Side chains at a minibinder interface

The target is a bacterial Activator of Hsp90 ATPase homologue 1/2-like C-terminal domain-containing protein.

Target sequence: MEYGSIEREIHVEATPEVVYEVISTPEHLREWWPDEAEFEPVPGATGVISFGDTSTPEAHVVPLTVVEADPPRRFSFRWVYDEDAAATPANSLLVTFDLVPSGAGTLLRFTETGFREKGWEAAVLEEQYRDHTSGWDHYLPRLVTYVDRLVSTP

Starting minibinder, the initial parent sequence: MKELRNMSYKELVEELRRRDPEAYREAMERAERMFEEGKEKDFPPFFVFAFLRKILRAILREIRRRKRR

Computed backbone of the complex, before any changes:
Amino acid sequence: MEYGSIEREIHVEATPEVVYEVISTPEHLREWWPDEAEFEPVPGATGVISFGDTSTPEAHVVPLTVVEADPPRRFSFRWVYDEDAAATPANSLLVTFDLVPSGAGTLLRFTETGFREKGWEAAVLEEQYRDHTSGWDHYLPRLVTYVDRLVSTP
Amino acid sequence: MKELRNMSYKELVEELRRRDPEAYREAMERAERMFEEGKEKDFPPFFVFAFLRKILRAILREIRRRKRR
């Protein structure tokens, strides 16, 4: 495990085209990751995702900026930056999904990078890295379950 | 004075408690509600800490701004 990145590889029993839609479409994202999502899946588009009930003060809304949208091979976006600034490599984390055909299915390569570039001191870096590792270990299995359900439904 | 962006969640909470006990109480009640919502939704509490740090930094930035005047 390299410092400053989270890397996971999972096999999904669906075509790269189906998996790409699941990881890049706000409607699908809401089924496995954020409670709400609003953005256009095109490079440079900005939007928001949120966790919690947006009708309450406990909800947290975060900005998101799409970086790459190359269907069905790659989708990437930046997040974890302040809403009053544009996303840069120095102020945000980058999530990248790379999709490789694998038999009748897809090998999904997930990475989150940028932890070191944010310039956090060691205690903060460790806290953020552990928090995100736990989060992605929770949410990535939900992606697989959702896709299995999606392709099994007539 | 340590830069807010370099403070962990624990450090931010302790600073808020010292600087403004009322704001501390309100922030902790908000955090408690977020954790309770996460339990009901099987939402992992560690992922929530990234967002709580953002909220605490904003509160402390305003407190520090007021004290400078």

All structures and binding effects described here are computed predictions, not laboratory measurements.

How does the Tyr9Asn mutant, altered in the binder's first helix, fare against the target compared with the parent sequence?

Result: It is predicted to fare worse. Tyr9 hydrogen-bonds through its backbone to target Glu127, whereas the mutant cannot be placed reliably on the target. Asparagine has the same backbone, so that bond alone does not explain the loss.

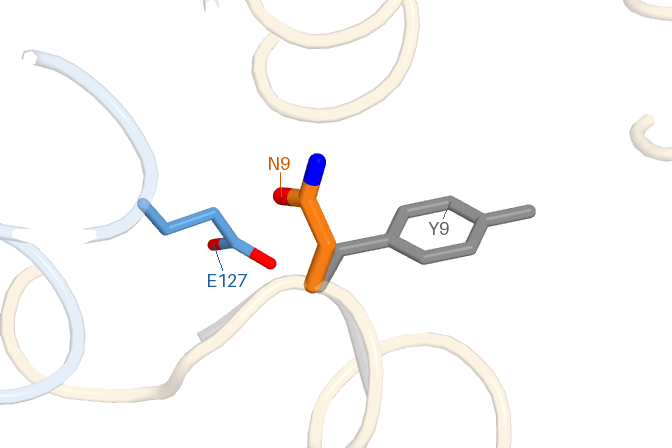
Tyr9Asn near target Glu127, with the old side chain gray, the new one orange and target residues blue. In every panel, a dashed line is a polar contact in that particular model; the discussion ignores those that don't recur across predictions.

True or false: Phe49Ala, in the third helix, would cost the binder some of its binding.

Result: True, predicted binding is lost. Phe49 only grazes target Asp131, yet with alanine the binder's placement becomes uncertain. So light a contact explains little, though the position may need a longer side chain.

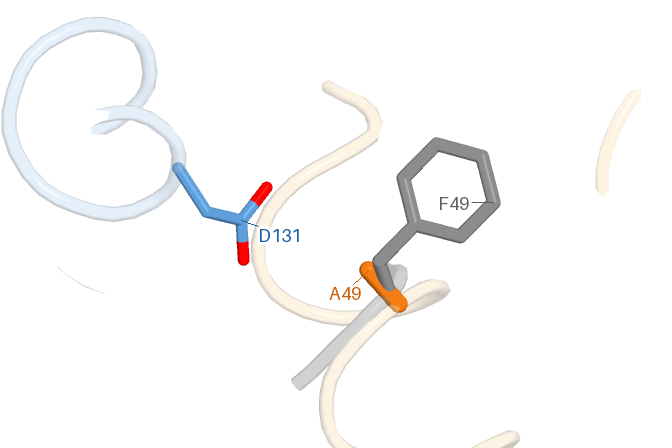
Phe49Ala beside target Asp131.

After Arg30Met in the second helix and Phe43Leu in the following loop, does the binder attach better than before?

Result: No, it is expected to attach less well. In the parent sequence, Arg30 hydrogen-bonds to the backbone of target Pro57, and Phe43 rests against target Phe51. The mutant gives up a hydrogen-bonding side chain and an aromatic ring, and finds no dependable fit. Either substitution could be responsible.

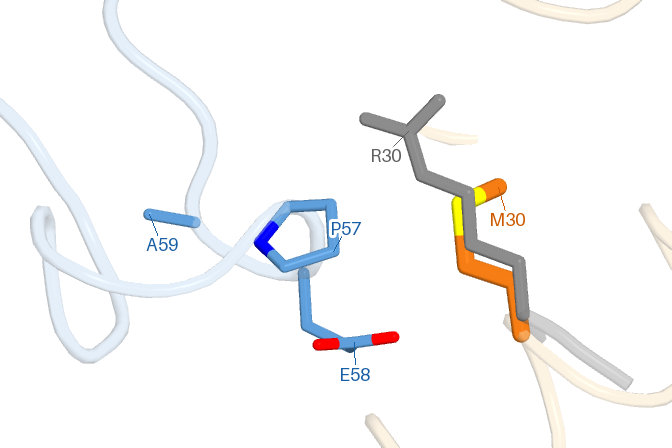
Arg30Met near target Pro57, Glu58 and Ala59, with the mutant laid onto the earlier design's pose.

Would ordering Arg5Met, in the N-terminal loop, give you a better binder than you have now?

Result: No, a worse binder is predicted. Arg5 hydrogen-bonds to the backbone of target Lys118. Methionine's side chain cannot donate such a bond, which may be why the mutant has no clear position on the target.

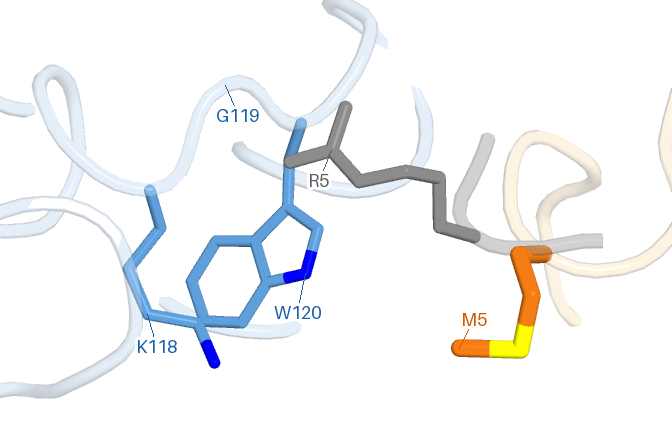
Arg5Met beside target Lys118, Gly119 and Trp120.

How does a mutant carrying both Phe43Tyr and Phe49Lys compare with the parent sequence?

Result: It fares about equally in the prediction, and the parent sequence stays. The substitutions add a hydroxyl to the ring that lay against target Phe51 and a positive charge where the binder brushed target Asp131. The mutant's geometry is too uncertain to assign new contacts, and the individual effects cannot be separated here.

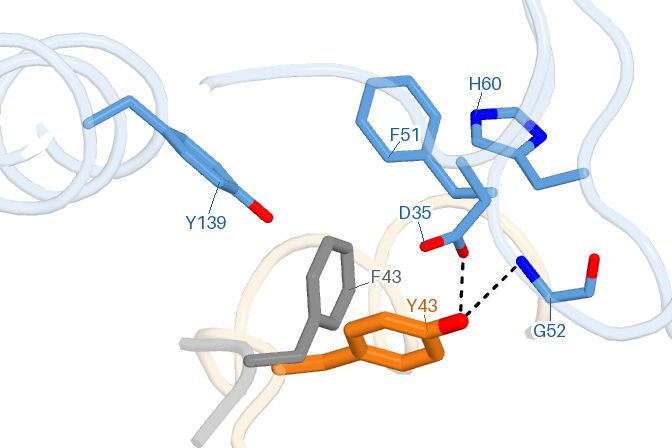
Phe43Tyr among target Asp35, Phe51, Gly52, His60 and Tyr139.

True or false: Arg30Pro would weaken the binder's hold on the target.

Result: False; modelled binding is about the same, and the substitution is not adopted. Arg30's hydrogen bond to the backbone of target Pro57 disappears, and proline makes no lasting contact. The binder shifts, and the backbone of its Lys10 gains a hydrogen bond to target Glu127, which may compensate.

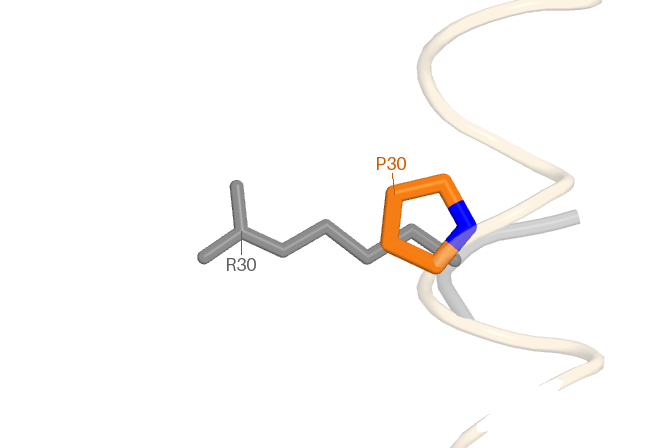
Arg30Pro, with the old binder laid onto the new pose.

With Phe46Gly and Phe47Ile together in the third helix, does the binder attach better?

Result: Yes, it is predicted to attach better, and this mutant becomes the parent sequence. Phe46 lay against target Asp131 and Ser134, while glycine only skims Asp131. Phe47 contacted target Phe51, Trp79 and Gly135, while isoleucine meets Phe51 and Tyr139. Binder Pro44 also gains contact with target Gly135. Smaller side chains may let this region settle more comfortably, but neither substitution can be credited alone.

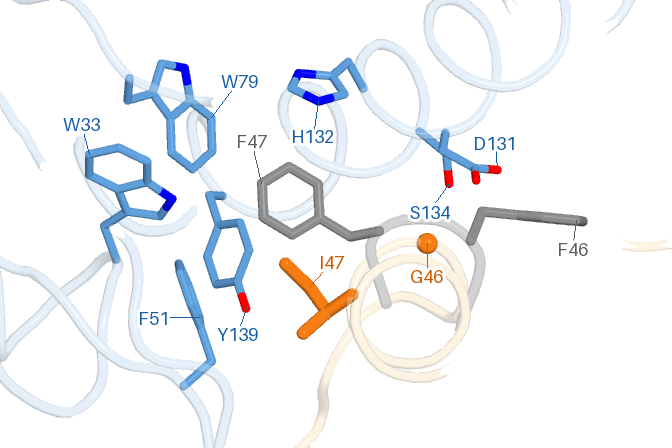
Phe46Gly and Phe47Ile among target residues including Phe51, Trp79, Asp131, Ser134 and Tyr139.

Would Arg33Asn, in the second helix, give you a better binder?

Result: No, the computed outcome is a far worse binder, with no trustworthy placement. Arg33 formed a salt bridge with target Glu58 in the starting design but has no consistent target contact in the current parent sequence. The contacts therefore leave this large loss unexplained.

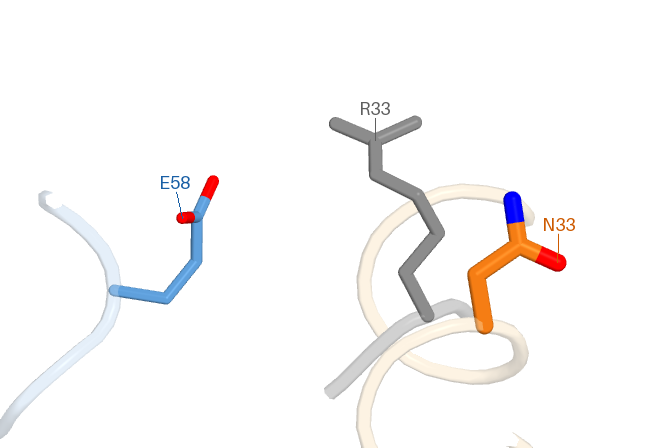
Arg33Asn near target Glu58.

How does Ser8Thr, just before the first helix, fare against the parent sequence?

Result: It is predicted to fare better and is carried forward. Serine hardly reaches target Val124 and Glu127, whereas threonine nestles against both and against Ala123. Its extra methyl group probably improves the fit to this partly nonpolar helix surface. Elsewhere, binder Lys54 gains a hydrogen bond to the backbone of target Val61, and the binder's Phe51 loses contact with the target's Phe51.

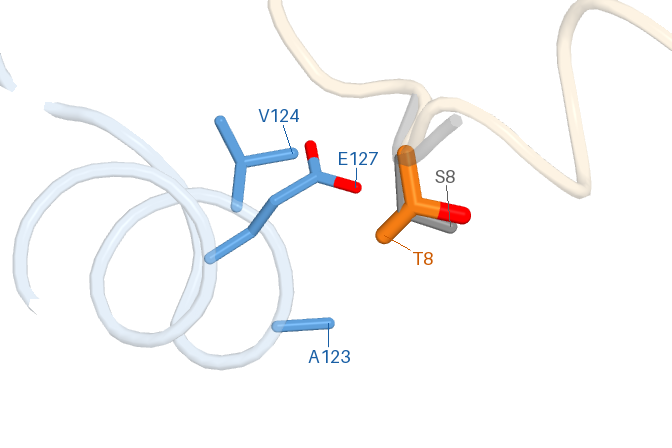
Ser8Thr beside target Ala123, Val124 and Glu127.

True or false: Phe43Tyr on its own would cost the binder some binding.

Result: False; it gains predicted binding and joins the parent sequence. Tyrosine keeps the ring contact with target Phe51, leans on target Asp35, and hydrogen-bonds to both Asp35 and the backbone of target Gly52. The hydroxyl seems to suit the polar rim of this aromatic patch. Meanwhile, binder Phe51 returns to target Phe51 and leaves target Glu58 and Ala59.

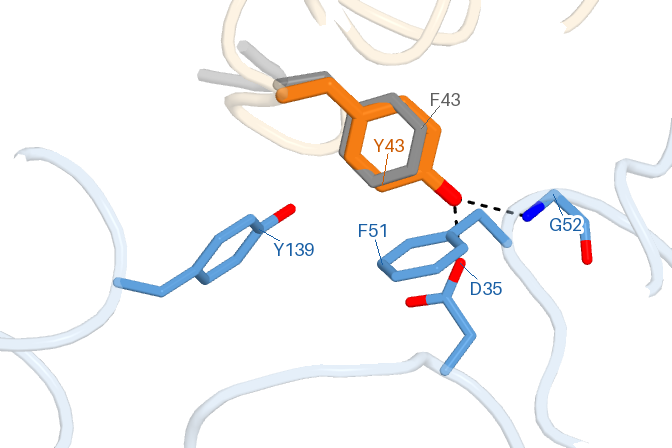
Phe43Tyr with target Asp35, Phe51, Gly52 and Tyr139.

After Thr8Lys, does the binder attach better than before?

Result: No, it is expected to attach far less well. Thr8 fits against target Ala123, Val124 and Glu127, while the lysine mutant yields no convincing arrangement. A long, charged side chain is probably a poor match for a spot that accommodates serine and threonine.

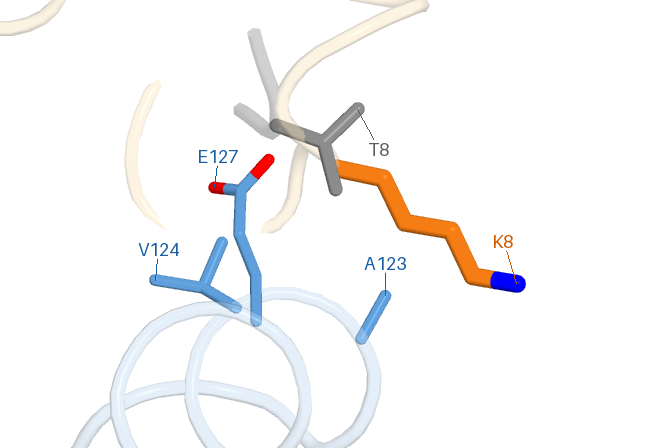
Thr8Lys near target Ala123, Val124 and Glu127, with the mutant laid onto the earlier design's pose.

Would ordering Tyr43Lys with Pro44Thr, both in the loop before the third helix, get you a better binder?

Result: No, a worse one according to the prediction. Lysine forms a salt bridge with target Asp35 and still touches target Phe51, but lacks tyrosine's bond to the Gly52 backbone. Threonine retains proline's contacts with target Gly135, His138 and Tyr139. Binder Phe51 trades target Phe51 for Glu58. The cost could come from losing the aromatic ring, proline's rigidity or both.

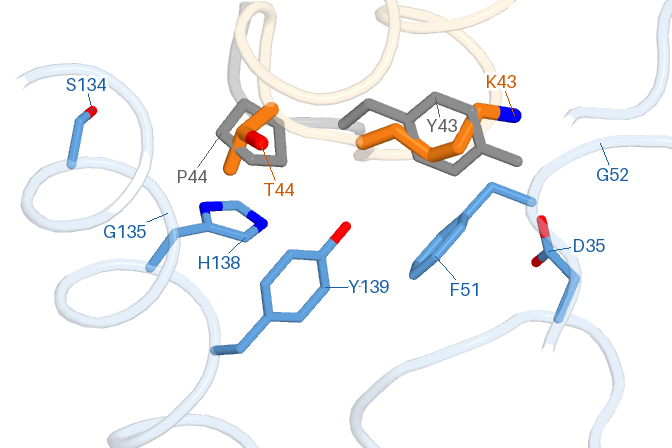
Tyr43Lys and Pro44Thr among target residues including Asp35, Phe51, Gly52, Gly135, His138 and Tyr139.

How does the Tyr9Arg mutant fare compared with the parent sequence?

Result: It is predicted to fare far worse. Arginine keeps the backbone hydrogen bond to target Glu127, presses against that residue and adds a salt bridge to target Asp131. Binder Asp42, Phe51 and Lys54 also gain contacts. However, Tyr43 loses its bond to target Gly52, Pro44 leaves target His138, and Ile47 leaves target Tyr139. Since asparagine also does worse here, tyrosine may help hold the binder in a shape that suits the wider interface.

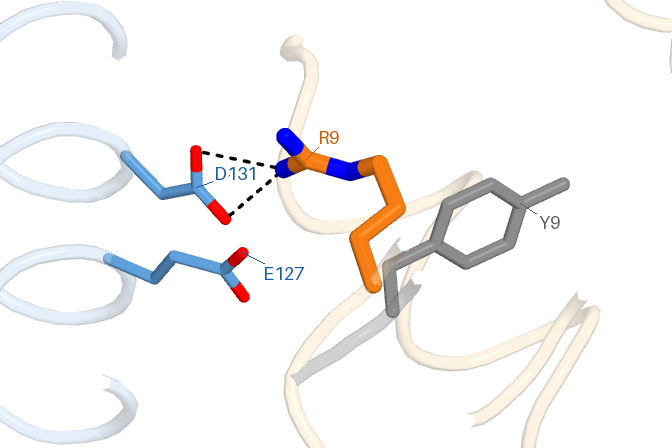
Tyr9Arg beside target Glu127 and Asp131.

True or false: Phe49Arg would cost the binder some of its grip.

Result: False; computed binding improves, and the substitution is kept. Phenylalanine's faint contact with target Asp131 becomes a salt bridge. A long, positive side chain plausibly suits this acidic residue as alanine cannot. Lysine brought no net gain earlier, but it was paired with another substitution in a different parent sequence, so charge alone may not suffice.

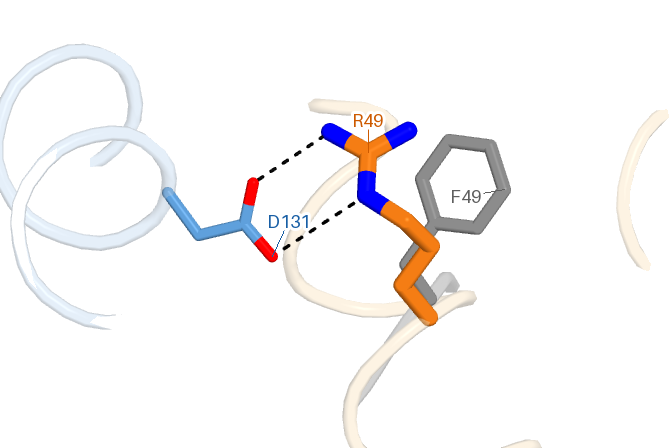
Phe49Arg beside target Asp131.

After Phe51Thr in its third helix, does the binder attach better?

Result: No, predicted attachment is about as before, so phenylalanine stays. In the current parent sequence, the ring lies against target Glu58 and His60, and threonine keeps only Glu58. Binder Ile47 and Ala50 take up contact with His60, possibly offsetting the loss. Binder Lys54 exchanges a salt bridge with target Glu83 for a hydrogen bond to the backbone of target Val61.

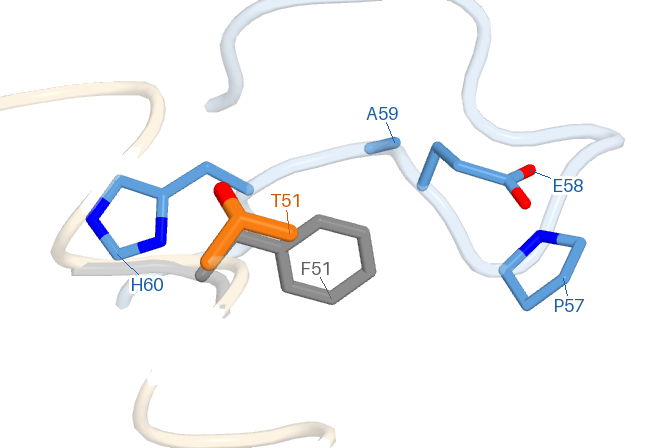
Binder Phe51Thr near target Pro57, Glu58, Ala59 and His60.

Would ordering Pro44Phe give you a better binder than you have now?

Result: No, a far worse binder is expected. Phenylalanine keeps proline's contacts with target Gly135 and His138, adds Asp131 and Ser134, and loses Tyr139. The backbone of binder Asp42 gains a hydrogen bond to target Arg142. Proline's compact shape and its restraint on the loop may matter more than these additions.

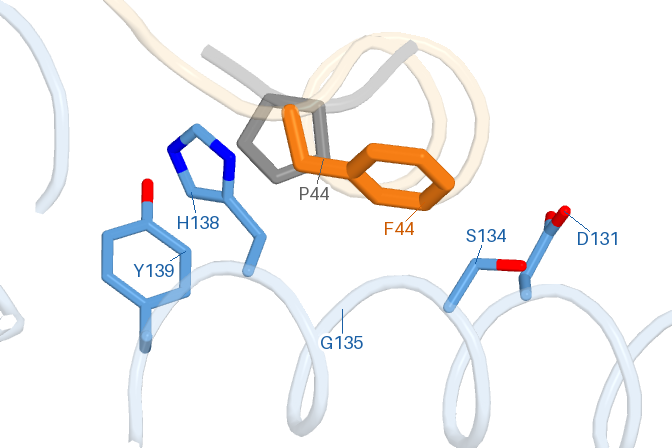
Pro44Phe among target Asp131, Ser134, Gly135, His138 and Tyr139.

The best design overall carries Ser8Thr, Phe43Tyr, Phe46Gly, Phe47Ile and Phe49Arg. It is predicted to bind far better than the starting design, and its interface is modelled with confidence.

Final sequence: MKELRNMTYKELVEELRRRDPEAYREAMERAERMFEEGKEKDYPPGIVRAFLRKILRAILREIRRRKRR

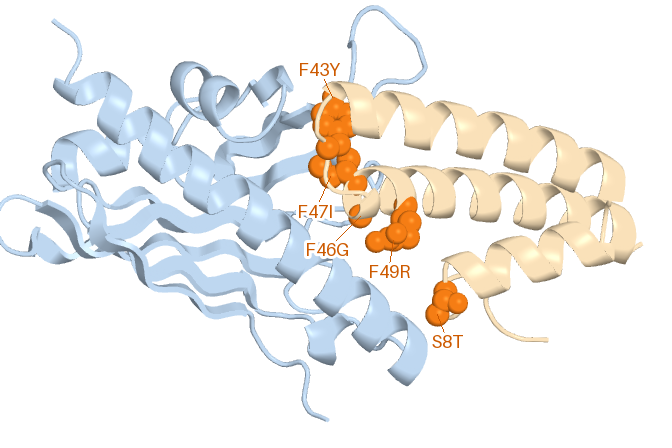
The whole final complex, with the target pale blue, the binder pale orange and side chains that differ from the start as orange spheres.

Against the target's Phe51, Gly135, His138 and Tyr139, the predictions favor a close fit over sheer bulk. That means tyrosine at binder position 43, where its hydroxyl can reach target Asp35 and Gly52, compact proline at 44, and glycine with isoleucine at 46 and 47, tested only as a pair. Along the target helix bearing Ala123, Val124 and Glu127, they favor threonine at binder position 8 and tyrosine at 9.

Around these contacts, the predictions favor well-placed positive side chains. Binder Arg49 pairs with target Asp131, and binder Arg5 bonds to the target backbone at Lys118 and Gly119. Binder Arg53 and Lys54, neither of them varied, form further salt bridges, the first with target Glu127 and Asp131 and the second with target Glu83.

Binder positions 30 and 51 each tolerate a substitution without predicted gain. The predictions argue against lysine at 8, phenylalanine at 44, alanine at 49 and the replacements tried for Arg5, Tyr9 and Arg33. They also disfavor adding a salt bridge when the existing fit around binder positions 43, 44 and 47 loosens in exchange.